# Reshaping a Nanobody Loop Against the TFIIH Subunit TFB5

The target is TFB5, a small subunit of the general transcription and DNA repair factor TFIIH, here from the fungal class Sordariomycetes; the sequence shown may be one domain of it. The binder is a nanobody. Structures and outcomes alike were computed, not measured: they are plausible, but no experiment has checked them.

Target sequence: MPKARRGVLIECDPSIKSIIMNIDSENNEYILHDLDDTHLVIQENKIQDLKRKLDDRLKETVQEIERDSDSDRDVKDGKGR

Starting binder sequence: QVQLVESGGGLVQAGGSLRLSCGASGTSSPIEIMGWYRQASGKQRELVASIHIYLTTHYADSVKGRFTISRDNAKNTVYLQMNSLKPEDTAVYYCKADRELGGLMIVYWGQGTQVTVSS

This is the structural model for those sequences.
């Protein structure tokens, strides 16, 4: 039943989690529960908006890494290079 | 929204067999990893077996050689064939599905199905 309070469990790399926590820090509109280093519960009706903001943040991080390094690195590892 | 429906649990004598099924509905998108976990009374939930969309498998040591995981990607359905069952296999068995969404892994759990192995 899709309601504003329904959450989805997200598993992600700790560096990605850190970015999500930063995005959430302004209005706390995304995270329902912070479970452990690799797990969050995200509000279901906000997951697409969160993904869009995450993609924007990852683009910025990838651009910084590409300017500093010319290697085949996982682009979603923005903090770890 | 993805929903997972398990079936096939029940009561069985030691040495017997059961086959669990778990269908994922509410999406036509591929599900990257499907698997089975179990939780015995008073214990932590533990991985039993998992299977990747490209059919690579992983098993807990306690079930290797007795359990076989498989999946039908067209149906988004995962199966667990449990042979040579032991009383230690008594637990609630949970289906898990991991769906990729652009660098995130959205995790879905079923409500569980009871497997009871009598001695």
């Amino acid at each position: 039943m899709p309601k504003a309070r329904r959450g989805v469990l997200i598993e992600c790399d700790p560096s990605i989690k850190s970015i999500i926590m930063n995005i959430d820090s302004e209005n706390n509109e995304y995270i329902l529960h912070d479970l452990d280093d690799t797990h969050l519960v995200i509000q279901e009706n906000k997951i697409q908006d969160l993904k869009r903001k995450l993609d924007d943040r990852l683009k910025e991080t990838v651009q910084e890494i590409e300017r500093d390094s010319d290697s085949d690195r996982d682009v979603k590892d923005g903090k770890g290079r | 929204q993805v929903q997972l429906v398990e079936s096939g649990g029940g009561l069985v004598q030691a040495g017997g067999s059961l086959r669990l099924s778990c269908g994922a509905s509410g999406t036509s998108s591929p599900i990257e990893i499907m698997g089975w976990y179990r939780q015995a009374s008073g214990k932590q939930r533990e991985l039993v077996a998992s299977i990747h969309i490209y059919l690579t498998t992983h098993y807990a040591d306690s079930v290797k050689g007795r359990f076989t995981i498989s999946r039908d990607n067209a149906k988004n359905t995962v199966y667990l064939q449990m042979n040579s069952l032991k009383p230690e296999d008594t637990a609630v068995y949970y289906c898990k599905a991991d769906r990729e969404l652009g660098g995130l892994m959205i995790v879905y759990w079923g409500q569980g199905t009871q497997v009871t192995v009598s001695s």

Residues are numbered sequentially along each chain. The surface covered by the starting binder combined the exposed edge of a target strand, V8 to E11, with the neighboring C12 and a helix carrying K51 and L54. It was largely greasy, with charge supplied by E11 and K51.

The binder met it with its third loop, CDR3. The backbones of binder residues M105 and V107 hydrogen-bonded with target E11 and L9, extending the strand pairing. Binder L104 and I106 covered oily target side chains, L101 lay against K51, and D98 sat uncomfortably near E11, since both are negative. Each variant below changed the best design so far, and each outcome can be guessed from the chemistry before reading on.

## 1. G102A

This mutation gave the binder's G102, in the middle of CDR3, a methyl group. The glycine had made only slight contact with target K51. Predicted affinity for the target after G102A was reduced, so the starting design remained the best design so far. The model offered no dependable pose for the variant, and so no new contacts to read. Possibly the loop relied on glycine's small size or flexibility here.

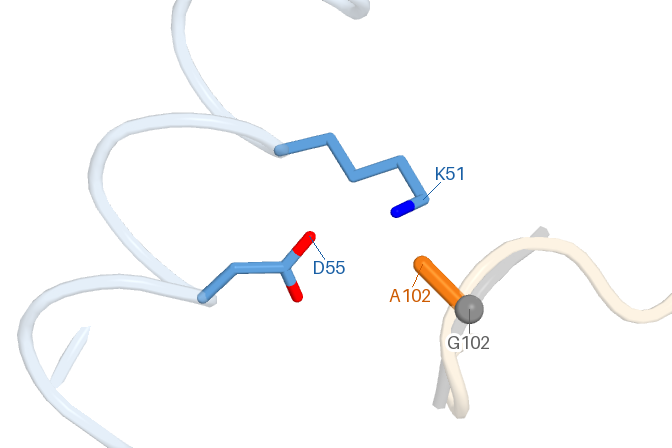
Close-up of G102A laid onto the earlier design's pose, with the old side chain gray, the new one orange and target residues K51 and D55 blue. Each close-up shows one of several predicted models, with close polar atoms joined by dashes; a bond that most other predictions lack is treated as absent in the text.

## 2. I106W

Binder I106 rested on target V8 and I10, on the strand. I106W replaced it with a much larger, aromatic side chain. The complex formed by the target and the binder bearing I106W was predicted to be looser than with the best design so far, and I106 was kept. No trustworthy placement emerged for the tryptophan; its bulk may have been too much for a spot that suited isoleucine.

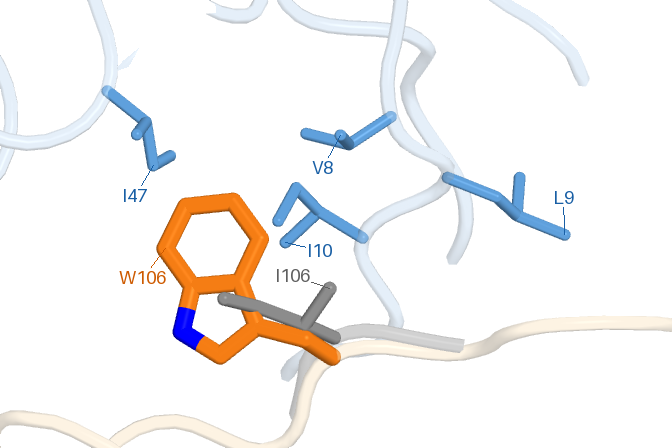
Close-up of I106W laid onto the earlier design's pose, near target residues V8, L9, I10 and I47.

## 3. L101I

Binder L101 lay along target K51, oily side chain against the lysine's long carbon chain. L101I kept the size and greasiness but moved the branch point closer to the backbone. The L101I variant of the binder was predicted to lose affinity, and L101 stayed. With no reliable pose, the contacts do not explain why; the change of shape is the only obvious suspect.

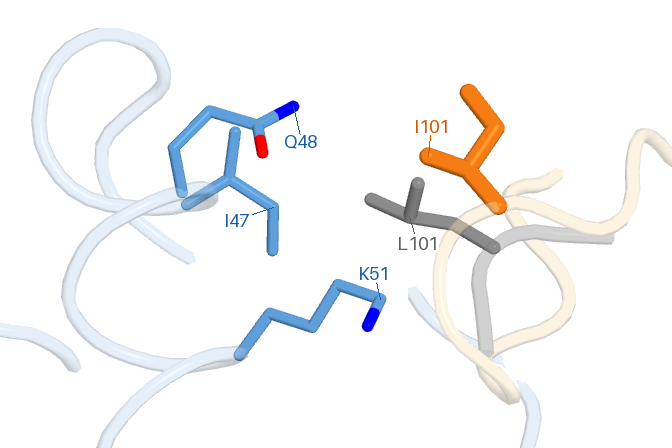
Close-up of L101I laid onto the earlier design's pose, near target residues I47, Q48 and K51.

## 4. G102S

G102S returned to the glycine that lightly touched target K51, this time adding a small polar side chain. In this model, G102S appeared to leave the binder worse at binding the target, and the glycine was retained. Again the interface could not be placed with confidence. Serine, like alanine, is small, so the likely difficulty was having any side chain here at all, rather than its polarity.

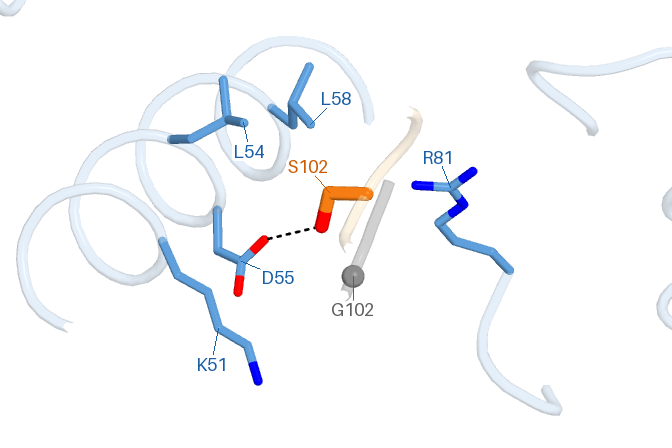
Close-up of G102S, near target residues K51, L54, D55, L58 and R81.

## 5. L104P

Binder L104 reached a greasy patch formed by target I10, C12 and L54. L104P put a rigid, ring-closed residue there. Predicted affinity for the target after L104P was reduced, and the best design so far was unchanged. The model gave no firm account of the new contacts. Proline restricts the backbone and offers less oily reach than leucine, and either could have contributed.

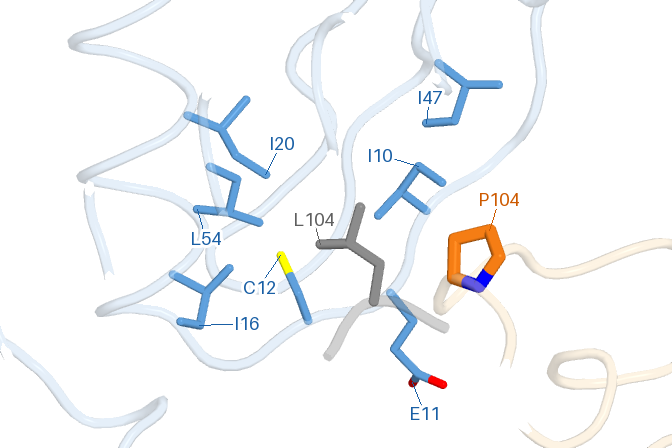
Close-up of L104P laid onto the earlier design's pose, near target residues I10, E11, C12, I16, I20, I47 and L54.

## 6. L101D

L101D exchanged the oily leucine beside target K51 for a short, negatively charged side chain, opposite in charge to the lysine. The complex formed by the target and the binder bearing L101D was nevertheless predicted to be looser than with the best design so far, so L101 was kept. No new salt bridge could be claimed, because the pose was unreliable. The opposite charge apparently did not make up for the lost greasy surface.

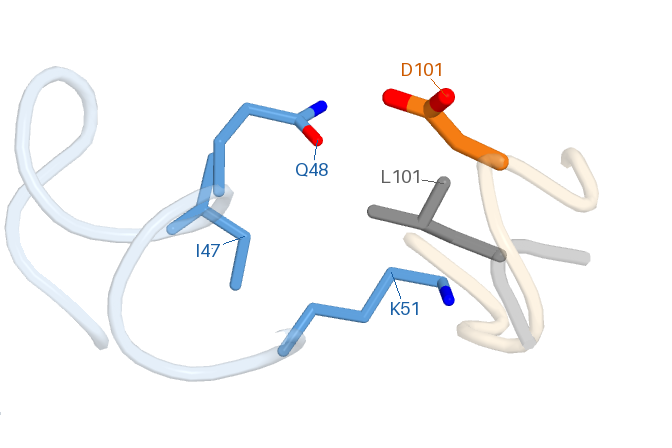
Close-up of L101D laid onto the earlier design's pose, near target residues I47, Q48 and K51.

## 7. L104Y

L104Y placed a large aromatic ring, tipped with a polar hydroxyl, where leucine had covered target I10, C12 and L54. The L104Y variant of the binder was predicted to lose affinity, and leucine stayed. Its contacts could not be resolved confidently. One plausible reason is that the hydroxyl was poorly suited to such an oily patch.

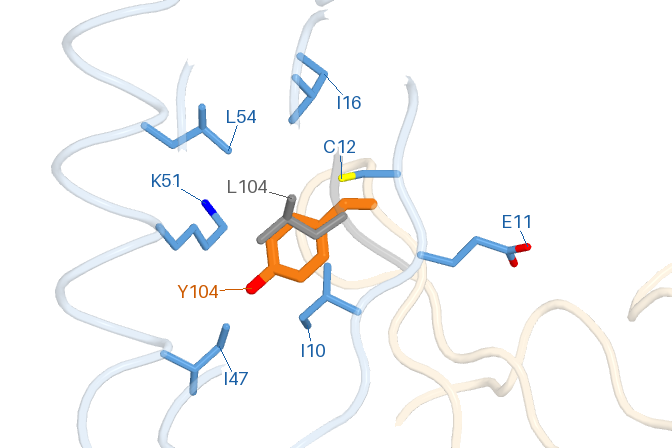
Close-up of L104Y laid onto the earlier design's pose, near target residues I10, E11, C12, I16, I47, K51 and L54.

## 8. L104F

L104F introduced an aromatic ring without the hydroxyl at the same position, facing I10, C12 and L54 of the target. In this model, L104F appeared to leave the binder better at binding the target, and it was carried forward as the new best design so far. F104 covered target I10, I47, L50 and L54, a broader greasy area along the helix. Elsewhere, binder K96 formed a salt bridge with target E11, while I106 let go of I10 and kept V8. The wholly oily ring probably suited this patch.

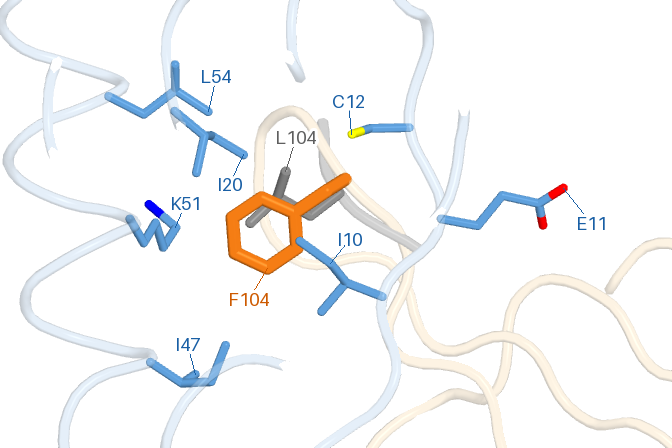
Close-up of L104F, near target residues I10, E11, C12, I20, I47, K51 and L54.

## 9. G102L

With F104 in place, G102L put a bulky, oily side chain where the binder's glycine just touched target K51. Predicted affinity for the target after G102L was greatly reduced, and G102 was kept. The variant's interface was left undefined. Greasiness did not rescue the position, consistent with a loop that has little room for a side chain there.

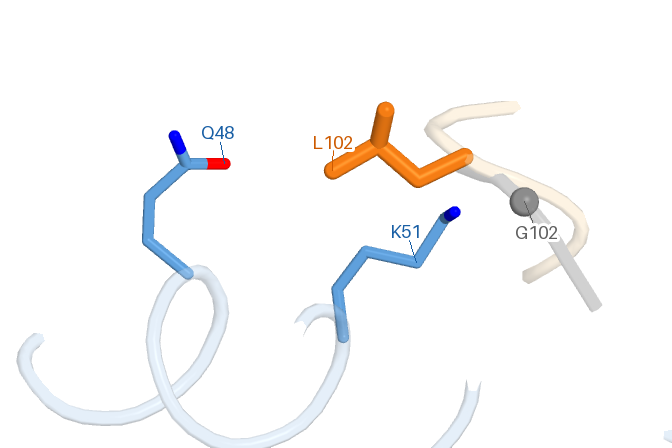
Close-up of G102L, near target residues Q48 and K51.

## 10. F104W

F104W enlarged the aromatic side chain that covered target I10, I47, L50 and L54. The complex formed by the target and the binder bearing F104W was predicted to be much looser than with the best design so far, so F104 remained. No confident set of contacts replaced the old ones. Tryptophan's extra size may have exceeded what the patch could take.

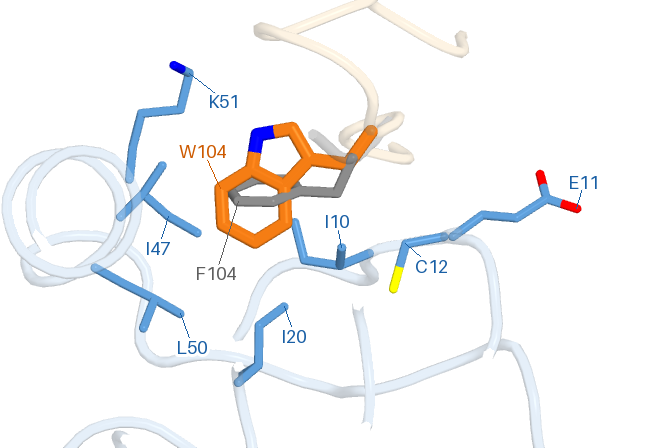
Close-up of F104W, near target residues I10, E11, C12, I20, I47, L50 and K51.

## 11. I106P/V107I

Two neighbors changed together. Binder I106 rested on target V8; V107 shared a backbone hydrogen bond with L9 and touched L9 and E11. The I106P/V107I variant of the binder was predicted to lose a great deal of affinity, and neither mutation was kept. The model could not settle the pose. Proline's stiffness may have disturbed the strand pairing, but the pair does not show which mutation was responsible.

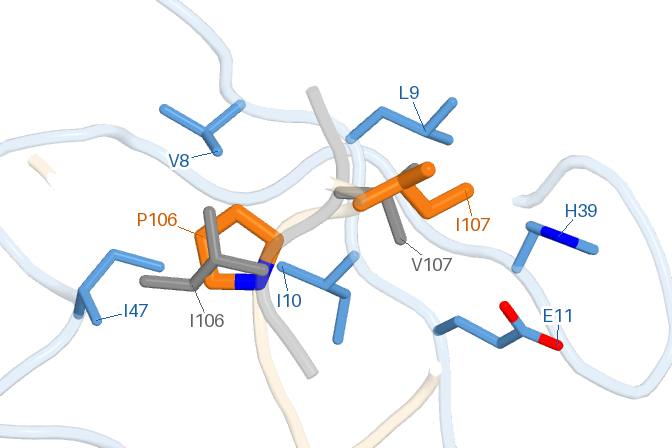
Close-up of I106P and V107I, near target residues V8, L9, I10, E11, H39 and I47.

## 12. K96Y

Binder K96, at the start of CDR3, formed a salt bridge with target E11. K96Y replaced its positive charge with a neutral aromatic ring. In this model, K96Y appeared to leave the binder far worse at binding the target, and the lysine stayed. No dependable contacts were found for the tyrosine. Losing the charge opposite E11 is a reasonable explanation.

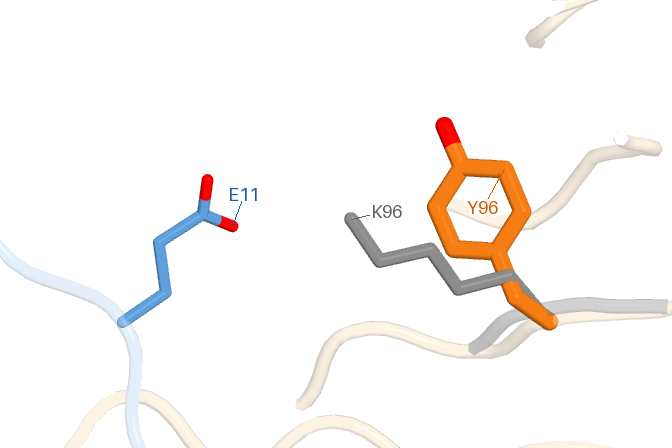
Close-up of K96Y laid onto the earlier design's pose, near target residue E11.

## 13. K96G

K96G removed the side chain that bridged to target E11 altogether. Predicted affinity for the target after K96G was greatly reduced, and K96 was again retained. The resulting interface remained unclear. As with tyrosine, the positive charge was gone, and glycine could also have loosened the base of the loop.

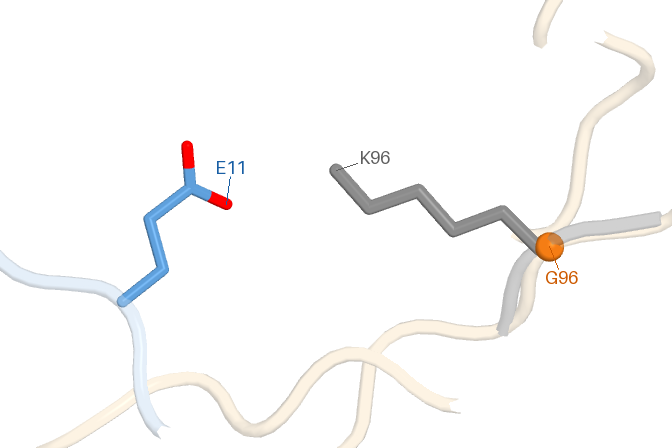
Close-up of K96G laid onto the earlier design's pose, near target residue E11.

## 14. H52E/V107I

H52, in the binder's second loop, CDR2, had no steady contact with the target. V107 held its backbone hydrogen bond with L9 and touched L9 and E11. The complex formed by the target and the binder bearing H52E/V107I was predicted to be tighter than with the best design so far, and both mutations were carried forward. I107 kept the hydrogen bond and added contact with target I10, while E52 still touched nothing steadily. The salt bridge between K96 and E11 disappeared. The larger oily side chain may have helped, but the two mutations were not separated.

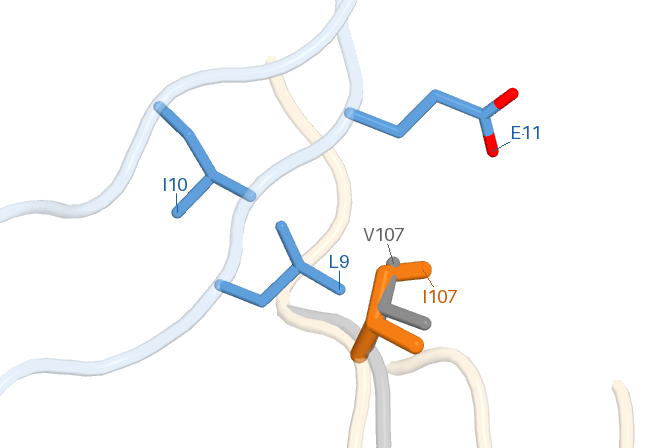
Close-up of V107I, near target residues L9, I10 and E11.

## 15. I107M

I107M swapped a branched side chain for a longer, more flexible one; I107 had touched target L9, I10 and E11 and hydrogen-bonded with L9 through its backbone. The I107M variant of the binder was predicted to lose affinity, so I107 stayed. Yet M107 kept every one of those contacts, I106 gained I47, and D98 no longer sat near E11. The contacts do not explain the result.

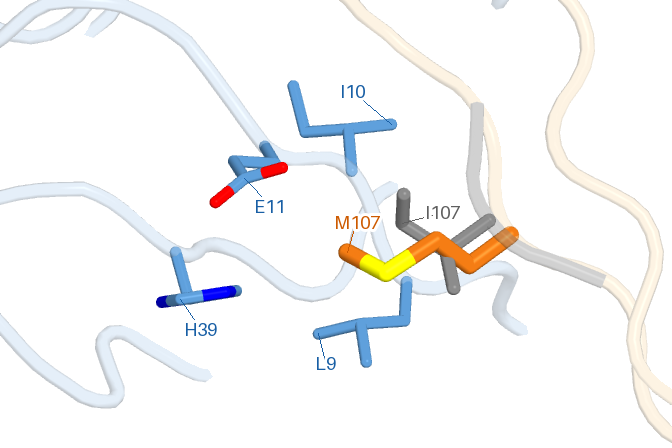
Close-up of I107M, near target residues L9, I10, E11 and H39.

## 16. G103Y

Binder G103 only grazed target C12, I16 and L54. G103Y gave it a large aromatic side chain with a polar tip. In this model, G103Y appeared to leave the binder far better at binding the target, and it was carried forward. Y103 covered target I16, L54, D55 and L58. A ring now filled space where glycine had offered almost nothing, which probably accounts for much of the change.

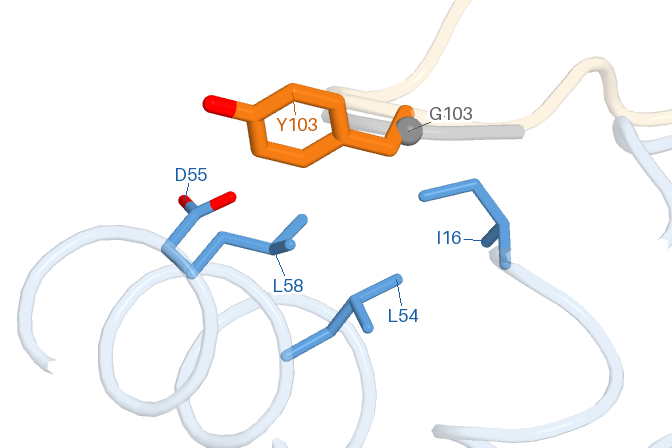
Close-up of G103Y, near target residues I16, L54, D55 and L58.

## The final design

The best design overall carried H52E, G103Y, L104F and V107I, and was predicted to bind far better than the starting binder. Its modelled interface was confident, with F104 also touching target K51.

Final binder sequence: QVQLVESGGGLVQAGGSLRLSCGASGTSSPIEIMGWYRQASGKQRELVASIEIYLTTHYADSVKGRFTISRDNAKNTVYLQMNSLKPEDTAVYYCKADRELGYFMIIYWGQGTQVTVSS

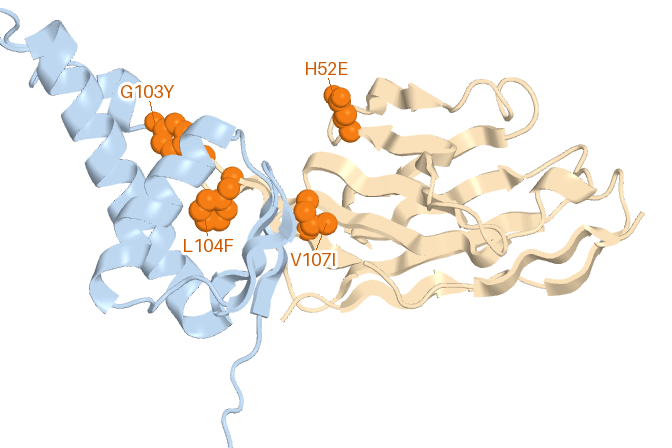
The whole final complex, with the target pale blue, the binder pale orange and the side chains that differ from the start shown as orange spheres.

## What this target wants from a binder

The predictions favor a CDR3 that pairs with the target's V8 to E11 strand and presses oily and aromatic side chains against the nearby helices. At 104, phenylalanine was favored over leucine; proline, tyrosine and tryptophan all fared worse in their turn. At 103, tyrosine was strongly favored over glycine, the only comparison made there. A hydroxyl is therefore no general fault: it accompanied a loss at 104 and a gain at 103.

Position 102 is best left as glycine, since alanine, serine and leucine were all predicted to weaken binding. Leucine suits 101, beside K51, better than isoleucine or aspartate. Isoleucine is the safer choice at 106: tryptophan did worse, as did proline within a pair. At 107, isoleucine was favored over methionine, but its advantage over valine was seen only alongside H52E. M105 contributes a backbone hydrogen bond with E11 and was never varied.

Charge calls for more caution. Replacing K96 was predicted to be costly while it bridged E11, yet a later, better design lacked that bridge, so the lysine is worth keeping without treating the bridge as essential. D98 still sits near the like-charged E11; a neutral or positive residue there is a sensible idea, but an untested one.